A methionine on one of the target's helices offered a flexible, hydrophobic side chain to a nanobody, close to an arginine and a short loop of small residues. The target was a response regulator transcription factor from Chloroflexota, or possibly one domain of it. All structures here were modelled, and every effect on binding is a computed estimate that no experiment has checked.

Target sequence: MPDTKSQPESKVIQENTDSECESLSNRESEILDQLSCGTSNKTIADSLGITINTVEKHLTNIYKKLKVKSRMEAVLRWMKR

Starting nanobody: QVQLVESGGGVVQAGGSLRLSCAASGSLDEYTISAWYRQAPGNVRRLVAAIDSSNGQPNYEDSVRGRFTISRDNAENTVSLQMNSLKPEDTAIYYCNVYSAEEEVNGDELSWGQGTQVTVSS

Computed backbone of the complex, before any changes:
């Protein structure tokens, strides 16, 4: 799992937004903001009170939602929003 | 991680220009992303500009788009930031960094140099 909430089937509805930037959760937005500061996964985890593994799971979901393959692509896409 | 030294900062009047330079201690070949960050007084360090060497596409934070230009010179092992039409809100310490694919995948802690101070007087 992502440690996110058991991936409720509401994600089926979000498929209709896959051609655009999908709606990010509040936690995902917090992580992207810190990525834009050049912050390591460890520091993000400490800042948010979660594990590094949970940060990585959020990043996987962020990459899918933004249609990117890397951390810096995610930041760059976020900057264009 | 290669060592990076920022230079080119100074005091300039609003509307002026500066060119920042980031000199690497070695080859930049393994670093696909080059970036400039800045830290204004009382604020967190935040991305200003980045360039992906694989496609040459630069990206900029909204407040600097059209005024700043990031570039990379692999032969000189440098990353540059040309800053035009400077405003007092551009006053900050500017830092550069570069990212390897491994560092991106692992989310590794990055090292930061001392930066270079840019002060724009009104």
């Amino acid at each position: 799992m992502p440690d996110t909430k058991s991936q409720p089937e509401s994600k089926v509805i979000q498929e209709n937004t896959d051609s655009e930037c999908e709606s990010l959760s509040n936690r995902e937005s917090e992580i992207l903001d810190q990525l834009s500061c050049g912050t390591s996964n460890k520091t993000i985890a400490d800042s948010l009170g979660i594990t590094i593994n949970t940060v990585e799971k959020h990043l996987t979901n962020i990459y899918k939602k933004l249609k990117v393959k890397s951390r810096m692509e995610a930041v760059l896409r976020w900057m264009k929003r | 991680q290669v060592q990076l030294v920022e230079s080119g900062g100074g005091v300039v009047q609003a509307g002026g220009s500066l060119r920042l330079s980031c000199a690497a201690s070695g080859s930049l070949d393994e670093y696909t992303i080059s970036a400039w960050y800045r830290q204004a007084p009382g604020n967190v360090r935040r991305l200003v500009a980045a360039i992906d060497s694989s496609n040459g596409q630069p990206n900029y934070e909204d407040s600097v788009r059209g005024r700043f230009t990031i570039s990379r010179d692999n032969a000189e092992n440098t990353v540059s930031l040309q800053m035009n039409s400077l405003k007092p809100e551009d006053t900050a310490i500017y830092y550069c960094n570069v990212y390897s694919a491994e560092e991106e995948v692992n989310g590794d802690e990055l090292s930061w140099g001392q930066g270079t101070q840019v002060t724009v007087s009104s």

Residues are numbered sequentially along each chain, with no antibody numbering scheme, and belong to the nanobody unless marked as the target's.

In the starting design, which served as the first lead, I33 of CDR1 and Y99 of CDR3 lay against that methionine, target M72. Framework residues Y37, V44 and W112 covered target C37 and G38, while L47 and E61 reached the helix bearing target V75 and M79.

The first trial combined I33->D, N59->Q and E109->D. I33 had rested on target M72, N59 of CDR2 had touched target L76 and hydrogen-bonded to K80, and E109 of CDR3 had bonded to target S40 and T43. Predicted binding was essentially unchanged, and the mutations were not kept. D33 still met the methionine, Q59 lost the lysine bond, and D109 retained its partners while adding a bond to the backbone of target S40. Small gains and losses may have cancelled.

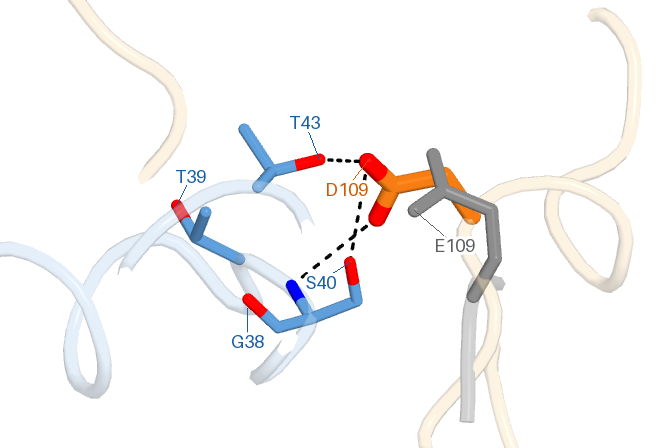
E109->D beside target G38, T39, S40 and T43, with the old side chain gray, the new one orange and target residues blue. In every panel, a dashed line is a polar contact in that particular model; the text goes by what most predictions agree on, which may be fewer bonds.

Trial 2 introduced G107->Q and E109->Y in CDR3, where G107 had formed a backbone-to-backbone hydrogen bond with target N41 and E109 had held target S40 and T43. The variant matched the current lead in silico without displacing it. The pose shifted and those bonds vanished, but E102 and E103 engaged target K69, perhaps in compensation.

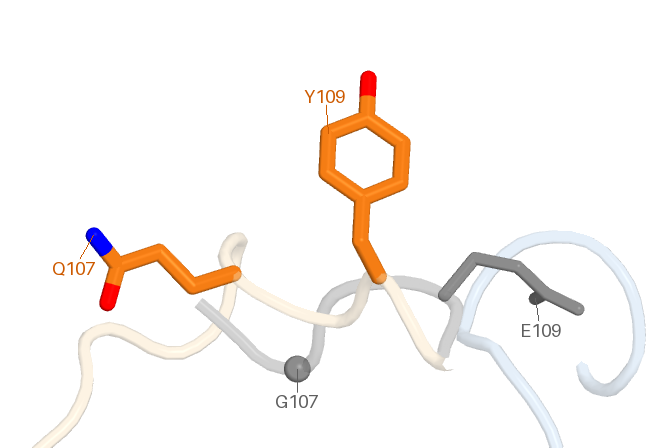
E109->Y and G107->Q, with the old binder laid onto the new pose and no target residue near enough to draw.

Y99->I, E104->K and D108->P followed in trial 3, all in CDR3. Y99 had packed on target M72, E104 had grazed target S70, R71 and M72, and D108 had brushed target S40. The modelled interface deteriorated severely. No reliable pose emerged, so the loss could not be divided among the removed ring, the reversed charge and the proline's backbone constraint.

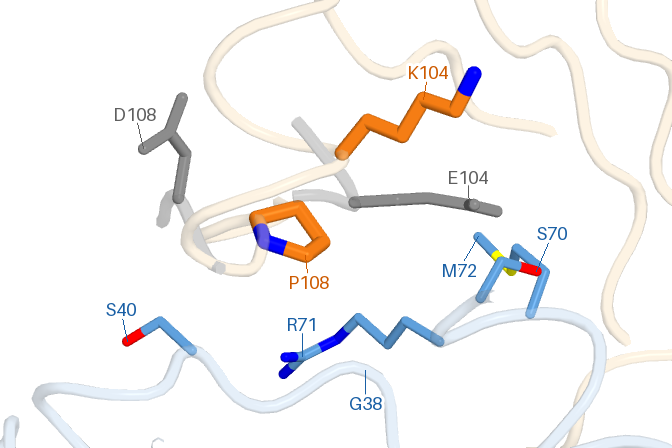
D108->P and E104->K with target G38, S40, S70, R71 and M72.

Trial 4 revisited the same lightly contacting acids with E104->H and D108->N. The pair was predicted to impair binding. H104 only skimmed target Y63, N108 found no stable partner, and E109 lost its bond to target T43. Removing negative charge near a basic part of the target may have been unfavorable.

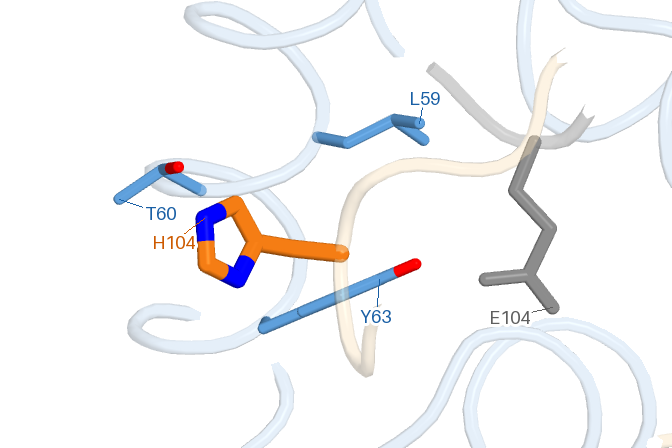
E104->H near target L59, T60 and Y63, with the old binder laid onto the new pose.

In trial 5, D108->H and E109->I replaced the acid bordering target S40 and the acid bonded to target S40 and T43. This design underperformed in silico. H108 made no lasting contact, I109 hardly reached target G38, and framework R46 lost its bond to target S36. Isoleucine's side chain cannot accept hydrogen bonds from hydroxyls, and this time no substitute contacts appeared.

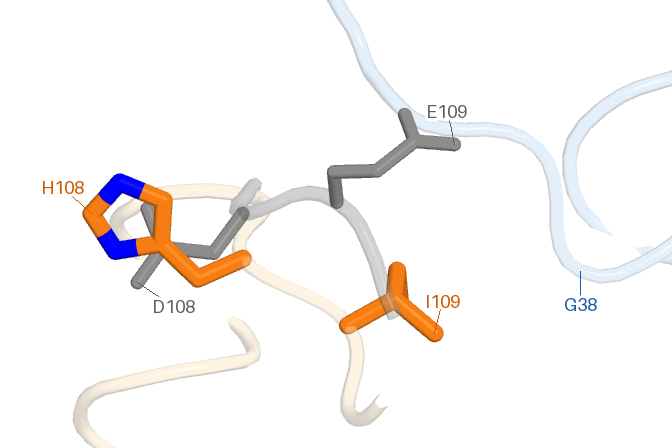
E109->I and D108->H near target G38, with the old binder laid onto the new pose.

Trial 6 paired I33->V, at the contact with target M72, with G107->D, at the backbone bond to target N41. The modelled interface deteriorated. V33 still touched the methionine, and D107 bonded to the backbone of target N41 and formed a salt bridge with target R71. However, E109 let go of target S40 and R46 of target S36, so the new ion pair may have come at the expense of existing bonds.

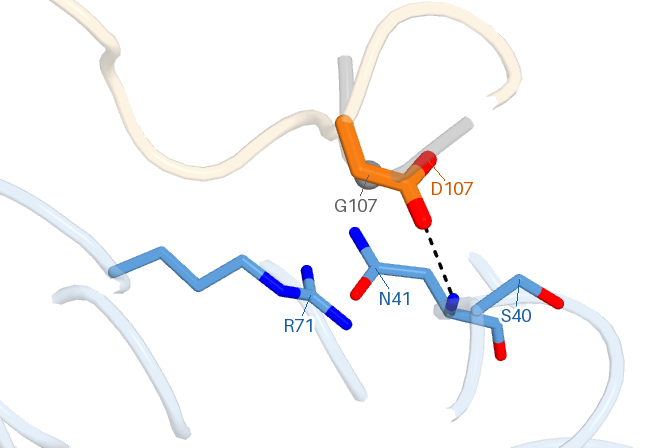
G107->D with target S40, N41 and R71.

The single mutation of trial 7, V105->G, altered a CDR3 residue with no persistent target contact. It was predicted to improve binding, and the variant became the current lead. G105 made no steady contact either, and the bond from R46 to target S36 was lost, so the contacts at these positions did not explain the gain. Glycine may have let the loop adopt a shape that a branched valine hindered.

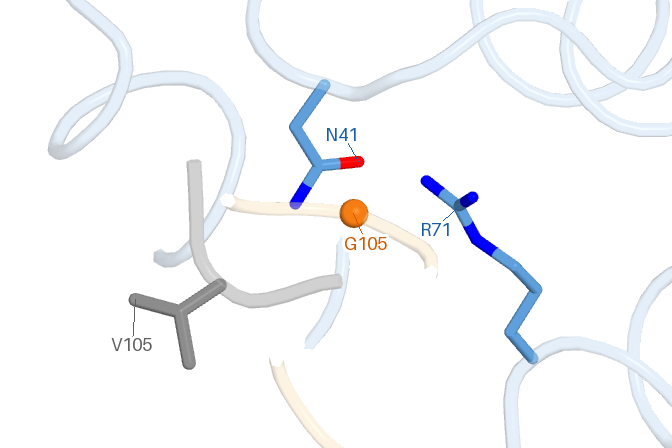
V105->G near target N41 and R71, with the old binder laid onto the new pose.

Trial 8 combined the reversal G105->V with D108->E. G105 had no regular partner, whereas D108 now formed a salt bridge with target K42. The variant underperformed by a wide margin in silico. E108 merely brushed target S40, D62 lost its salt bridge with target K80, and R45 and Y99 lost bonds to the backbone of target C37 and G38. Undoing the glycine probably contributed, and the longer acid may have added to the cost.

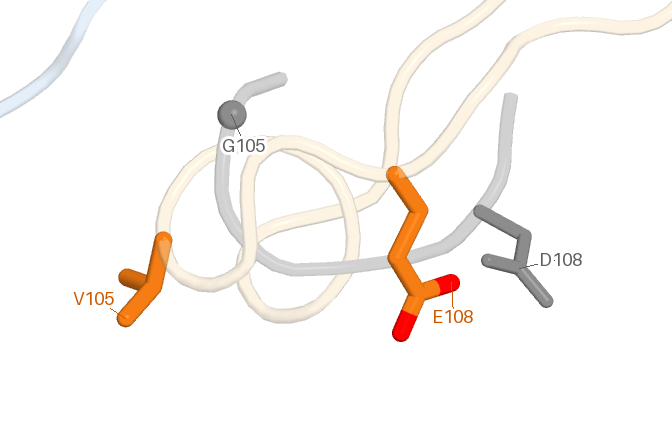
G105->V and D108->E, with the old binder laid onto the new pose and no target residue within drawing range.

Y99->I appeared alone in trial 9. In the current lead, the tyrosine packed on target M72 and hydrogen-bonded to the backbone of target G38. Its replacement was predicted to impair binding greatly. I99 scarcely reached target R71 and M72, suggesting that hydrophobicity could not stand in for tyrosine's long ring and polar tip. This mutation might also have sufficed to cause the outcome of trial 3.

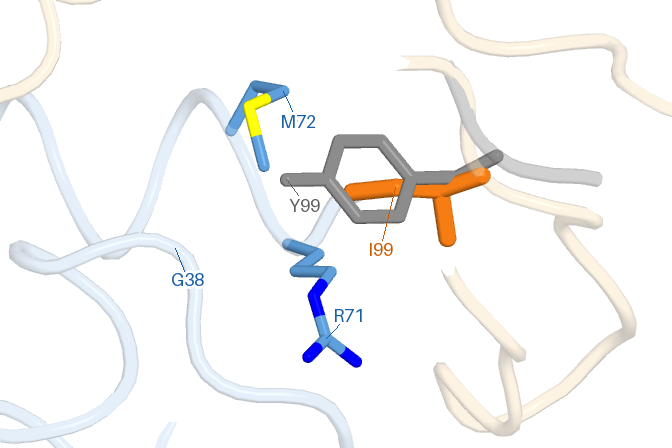
Y99->I with target G38, R71 and M72.

Trial 10 brought N106->G and L110->Q into CDR3. N106 had made glancing contact with target N41 and I52, and L110 had no settled partner. The modelled interface improved, and both mutations were carried forward. G106 stayed clear of the target, while Q110 bonded to the backbone of target G38. The pose shifted, bringing I33 onto target R71 and moving Y99 from target G38 and M72 to S40 and N41. An amide plausibly suited the loop's exposed backbone, although added flexibility may also have helped.

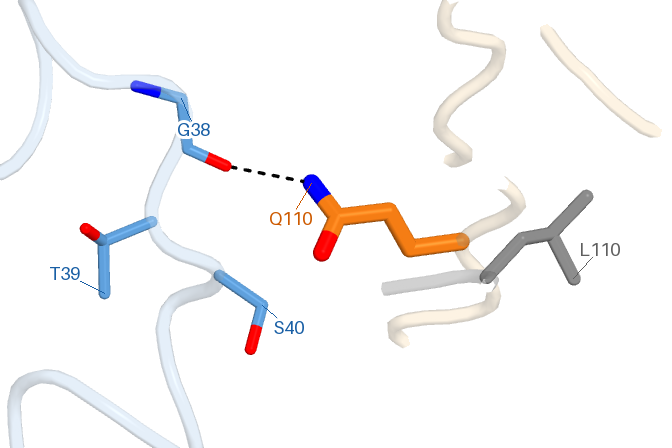
L110->Q beside target G38, T39 and S40.

In trial 11, A50->L enlarged a CDR2 residue that sat against target M72. Predicted binding fell sharply. L50 touched target L76 as well as M72, but the pose moved, I33 left target R71, and L47 lost both its backbone bond with target S36 and its packing on V75. The space beside the methionine apparently could not take a leucine without disturbing the neighbors.

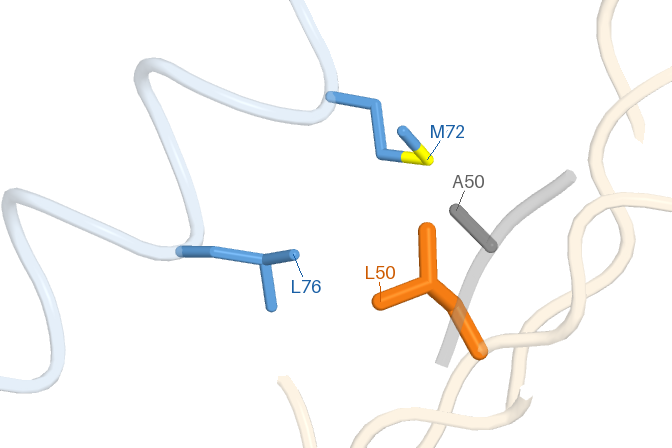
A50->L against target M72 and L76.

Trial 12 comprised N59->L, A101->Y and E103->G. N59 had touched target L76, and A101 of CDR3 had no steady contact. E103 had bonded to target N41 and Y63, packed on target L59 and Y63, and paired with target R71. The variant outperformed the current lead in silico and took its place. Nanobody L59 now spanned target M72, E73 and L76, Y101 lay on target R71, and G103 was disengaged. Y99 bonded to that arginine, while D108 settled on target S40 and N41. Leucine suits a largely nonpolar helix face and aromatic rings stack well on arginine, but no mutation could be credited individually.

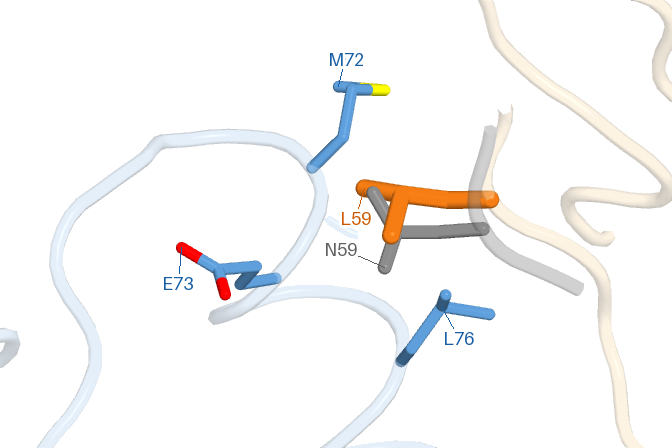
N59->L against target M72, E73 and L76.

I33->P, Y99->R and D108->K made up trial 13. All three original residues had engaged target R71: I33 by packing, Y99 by packing and a hydrogen bond, and D108 by a salt bridge. I33 also touched target M72, and D108 bonded to the backbone of target N41 and K42. The modelled interface deteriorated drastically. In a shifted pose, P33 barely met the methionine, K108 lost contact, and R99 placed a positive charge beside target R71. Repulsion probably compounded the lost contacts.

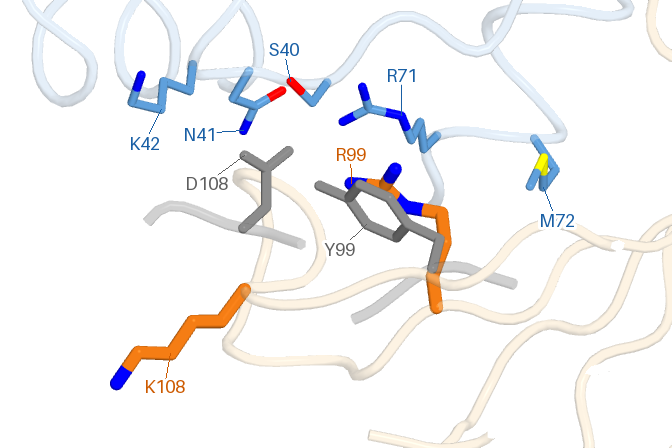
Y99->R and D108->K with target S40, N41, K42, R71 and M72.

Trial 14 joined A50->I, next to target M72, with D108->E, at the acid linking target S40, N41, K42 and R71. A large impairment of binding was predicted. E108 kept the salt bridge but lost the bond to target K42. I50 still touched the methionine, yet L47 slipped off it, I33 left target R71 and Q110 left target S40. The resemblance to A50->L pointed to crowding, though the glutamate may have shared responsibility.

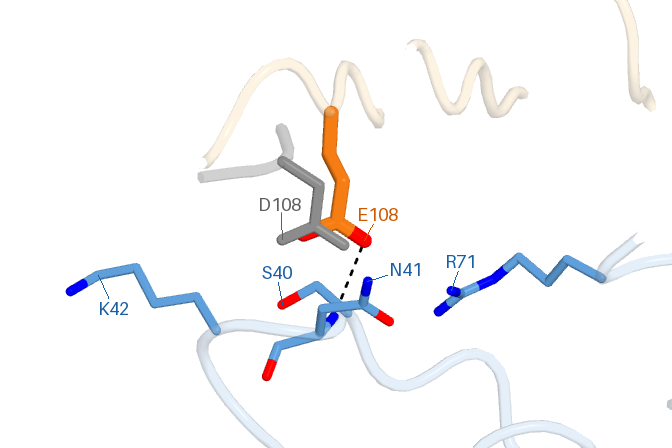
D108->E with target S40, N41, K42 and R71.

In trial 15, D108->E recurred with L59->Y and Y101->L. L59 had covered target M72, E73 and L76, while Y101 and D108 had both met target R71. The design held level in silico, leaving the current lead in place. Y59 covered the same patch, L101 only grazed target N41, and E108 kept its backbone bonds without the salt bridge. Neither that bridge nor the ring at 101 seemed indispensable, and the tolerance of glutamate strengthened the case against I50.

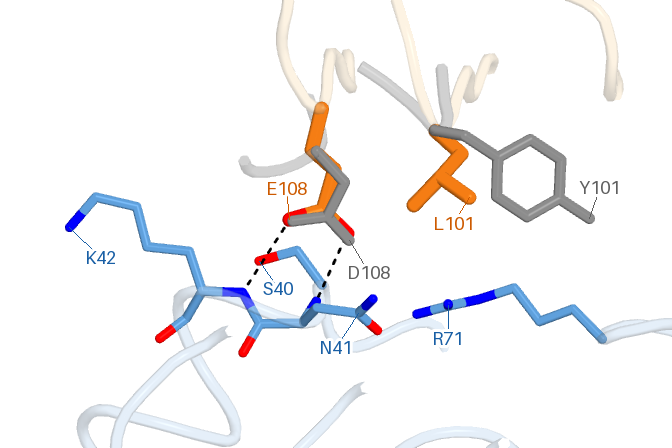
D108->E and Y101->L with target S40, N41, K42 and R71.

Trial 16 placed aromatics at two positions without stable target contacts, through D52->Y in CDR2 and G106->F in CDR3. The modelled interface was about as good as before, and neither mutation was retained. F106 stayed unengaged, while Y52 packed on target S70 and M72 and bonded to the backbone of target R71 and M72. These gains may have been offset as L59 left target L76 and D108 lost its salt bridge.

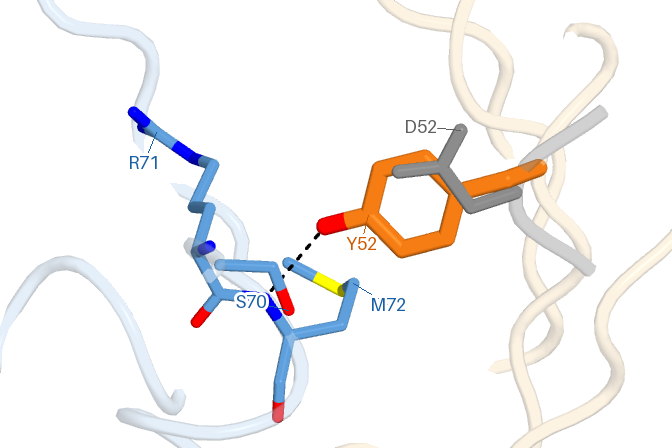
D52->Y with target S70, R71 and M72.

Trial 17 combined L59->Y, on the target's M72, E73 and L76 patch, with Y99->T and D108->S, which replaced partners of target R71. The variant badly underperformed in silico. Y59 preserved the helix contacts, but T99 and S108 both lost steady contact, with D108's backbone bonds disappearing too. Since Y59 had been tolerated earlier, the two shortened side chains were the likelier cause.

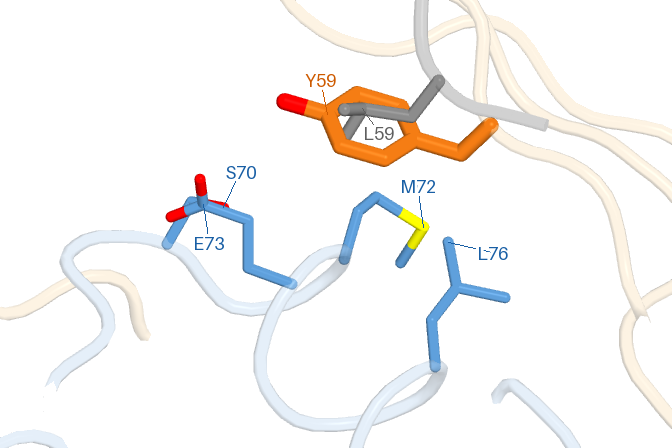
L59->Y with target S70, M72, E73 and L76.

G106->Q, D108->E and Q110->H formed trial 18. G106 had been free of the target, D108 had tied its loop to R71, and Q110 had bonded to the backbone of target G38 and packed on S40. Together they were predicted to impair binding. Q106 found no partner, E108 lost the salt bridge, and H110 kept only the packing. Designs with glutamate at 108 or bulk at 106 had held level before, which cast suspicion on the missing bond to target G38.

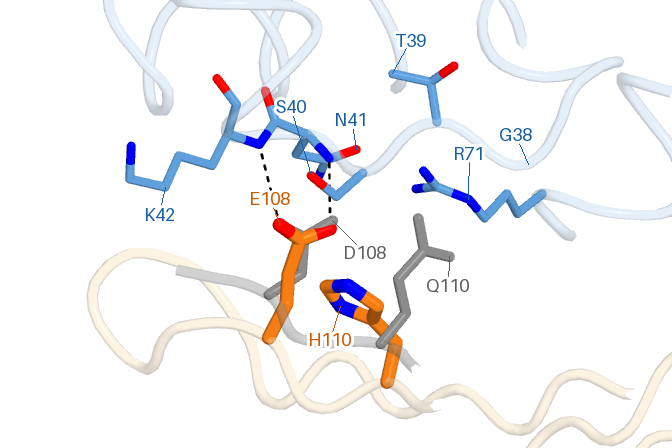
D108->E and Q110->H with target G38, T39, S40, N41, K42 and R71.

Trial 19 introduced G107->W, where glycine had just brushed target I52, and Q110->R, at the contact with target G38 and S40. The modelled interface deteriorated markedly. W107 hardly touched target S40, R110 had no lasting contact, and the pose shifted, taking I33 and Y99 off target R71. Bulk within the loop, added positive charge or both may have displaced CDR3.

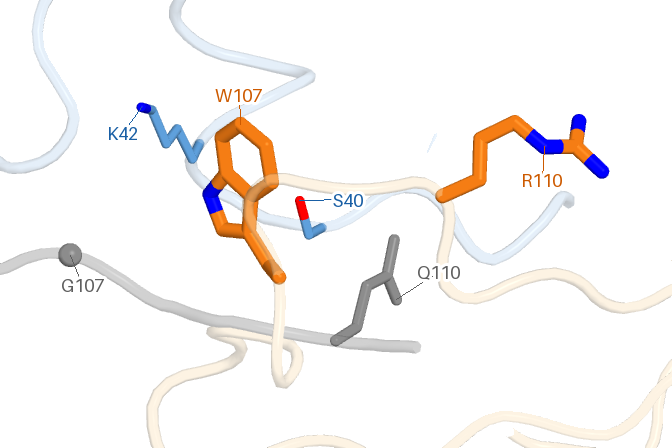
Q110->R and G107->W near target S40 and K42, with the old binder laid onto the new pose.

The best design overall came from trial 12 and carried N59->L, A101->Y, E103->G, V105->G, N106->G and L110->Q. It far outperformed the starting nanobody in silico, and its interface was predicted with confidence.

Final nanobody: QVQLVESGGGVVQAGGSLRLSCAASGSLDEYTISAWYRQAPGNVRRLVAAIDSSNGQPLYEDSVRGRFTISRDNAENTVSLQMNSLKPEDTAIYYCNVYSYEGEGGGDEQSWGQGTQVTVSS

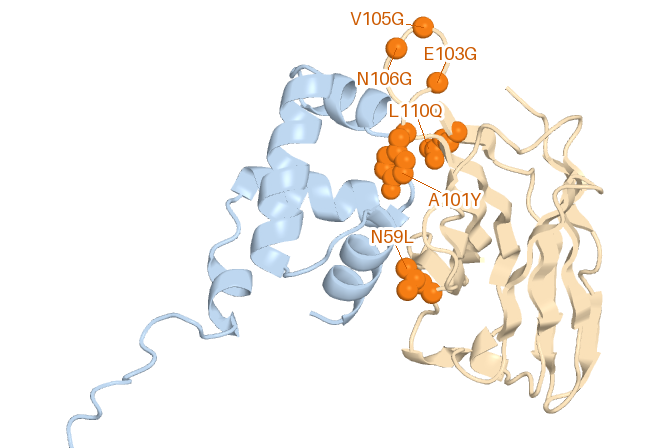
The final complex, with the target pale blue, the binder pale orange and side chains that differ from the start as orange spheres.

Against this target, the predictions favored nonpolar cover for the helix bearing M72, V75 and L76, supplied by I33, L47, a small A50 and leucine or tyrosine at 59. Beside target R71 they favored tyrosine at 99, with the ring at 101 more negotiable. The loop from target G38 to K42 was best served by polar partners, namely an acid at 108, preferably aspartate, and glutamine at 110. Glycine was favored at 105, probably for the sake of loop shape. Framework residues Y37, V44, R45 and W112 held target C37 and G38, while E61 and D62 met target M79 and K80. The models argued against enlarging A50, replacing Y99, removing the acid at 108 or adding positive charge to CDR3, and against accepting a new contact that dislodged established ones.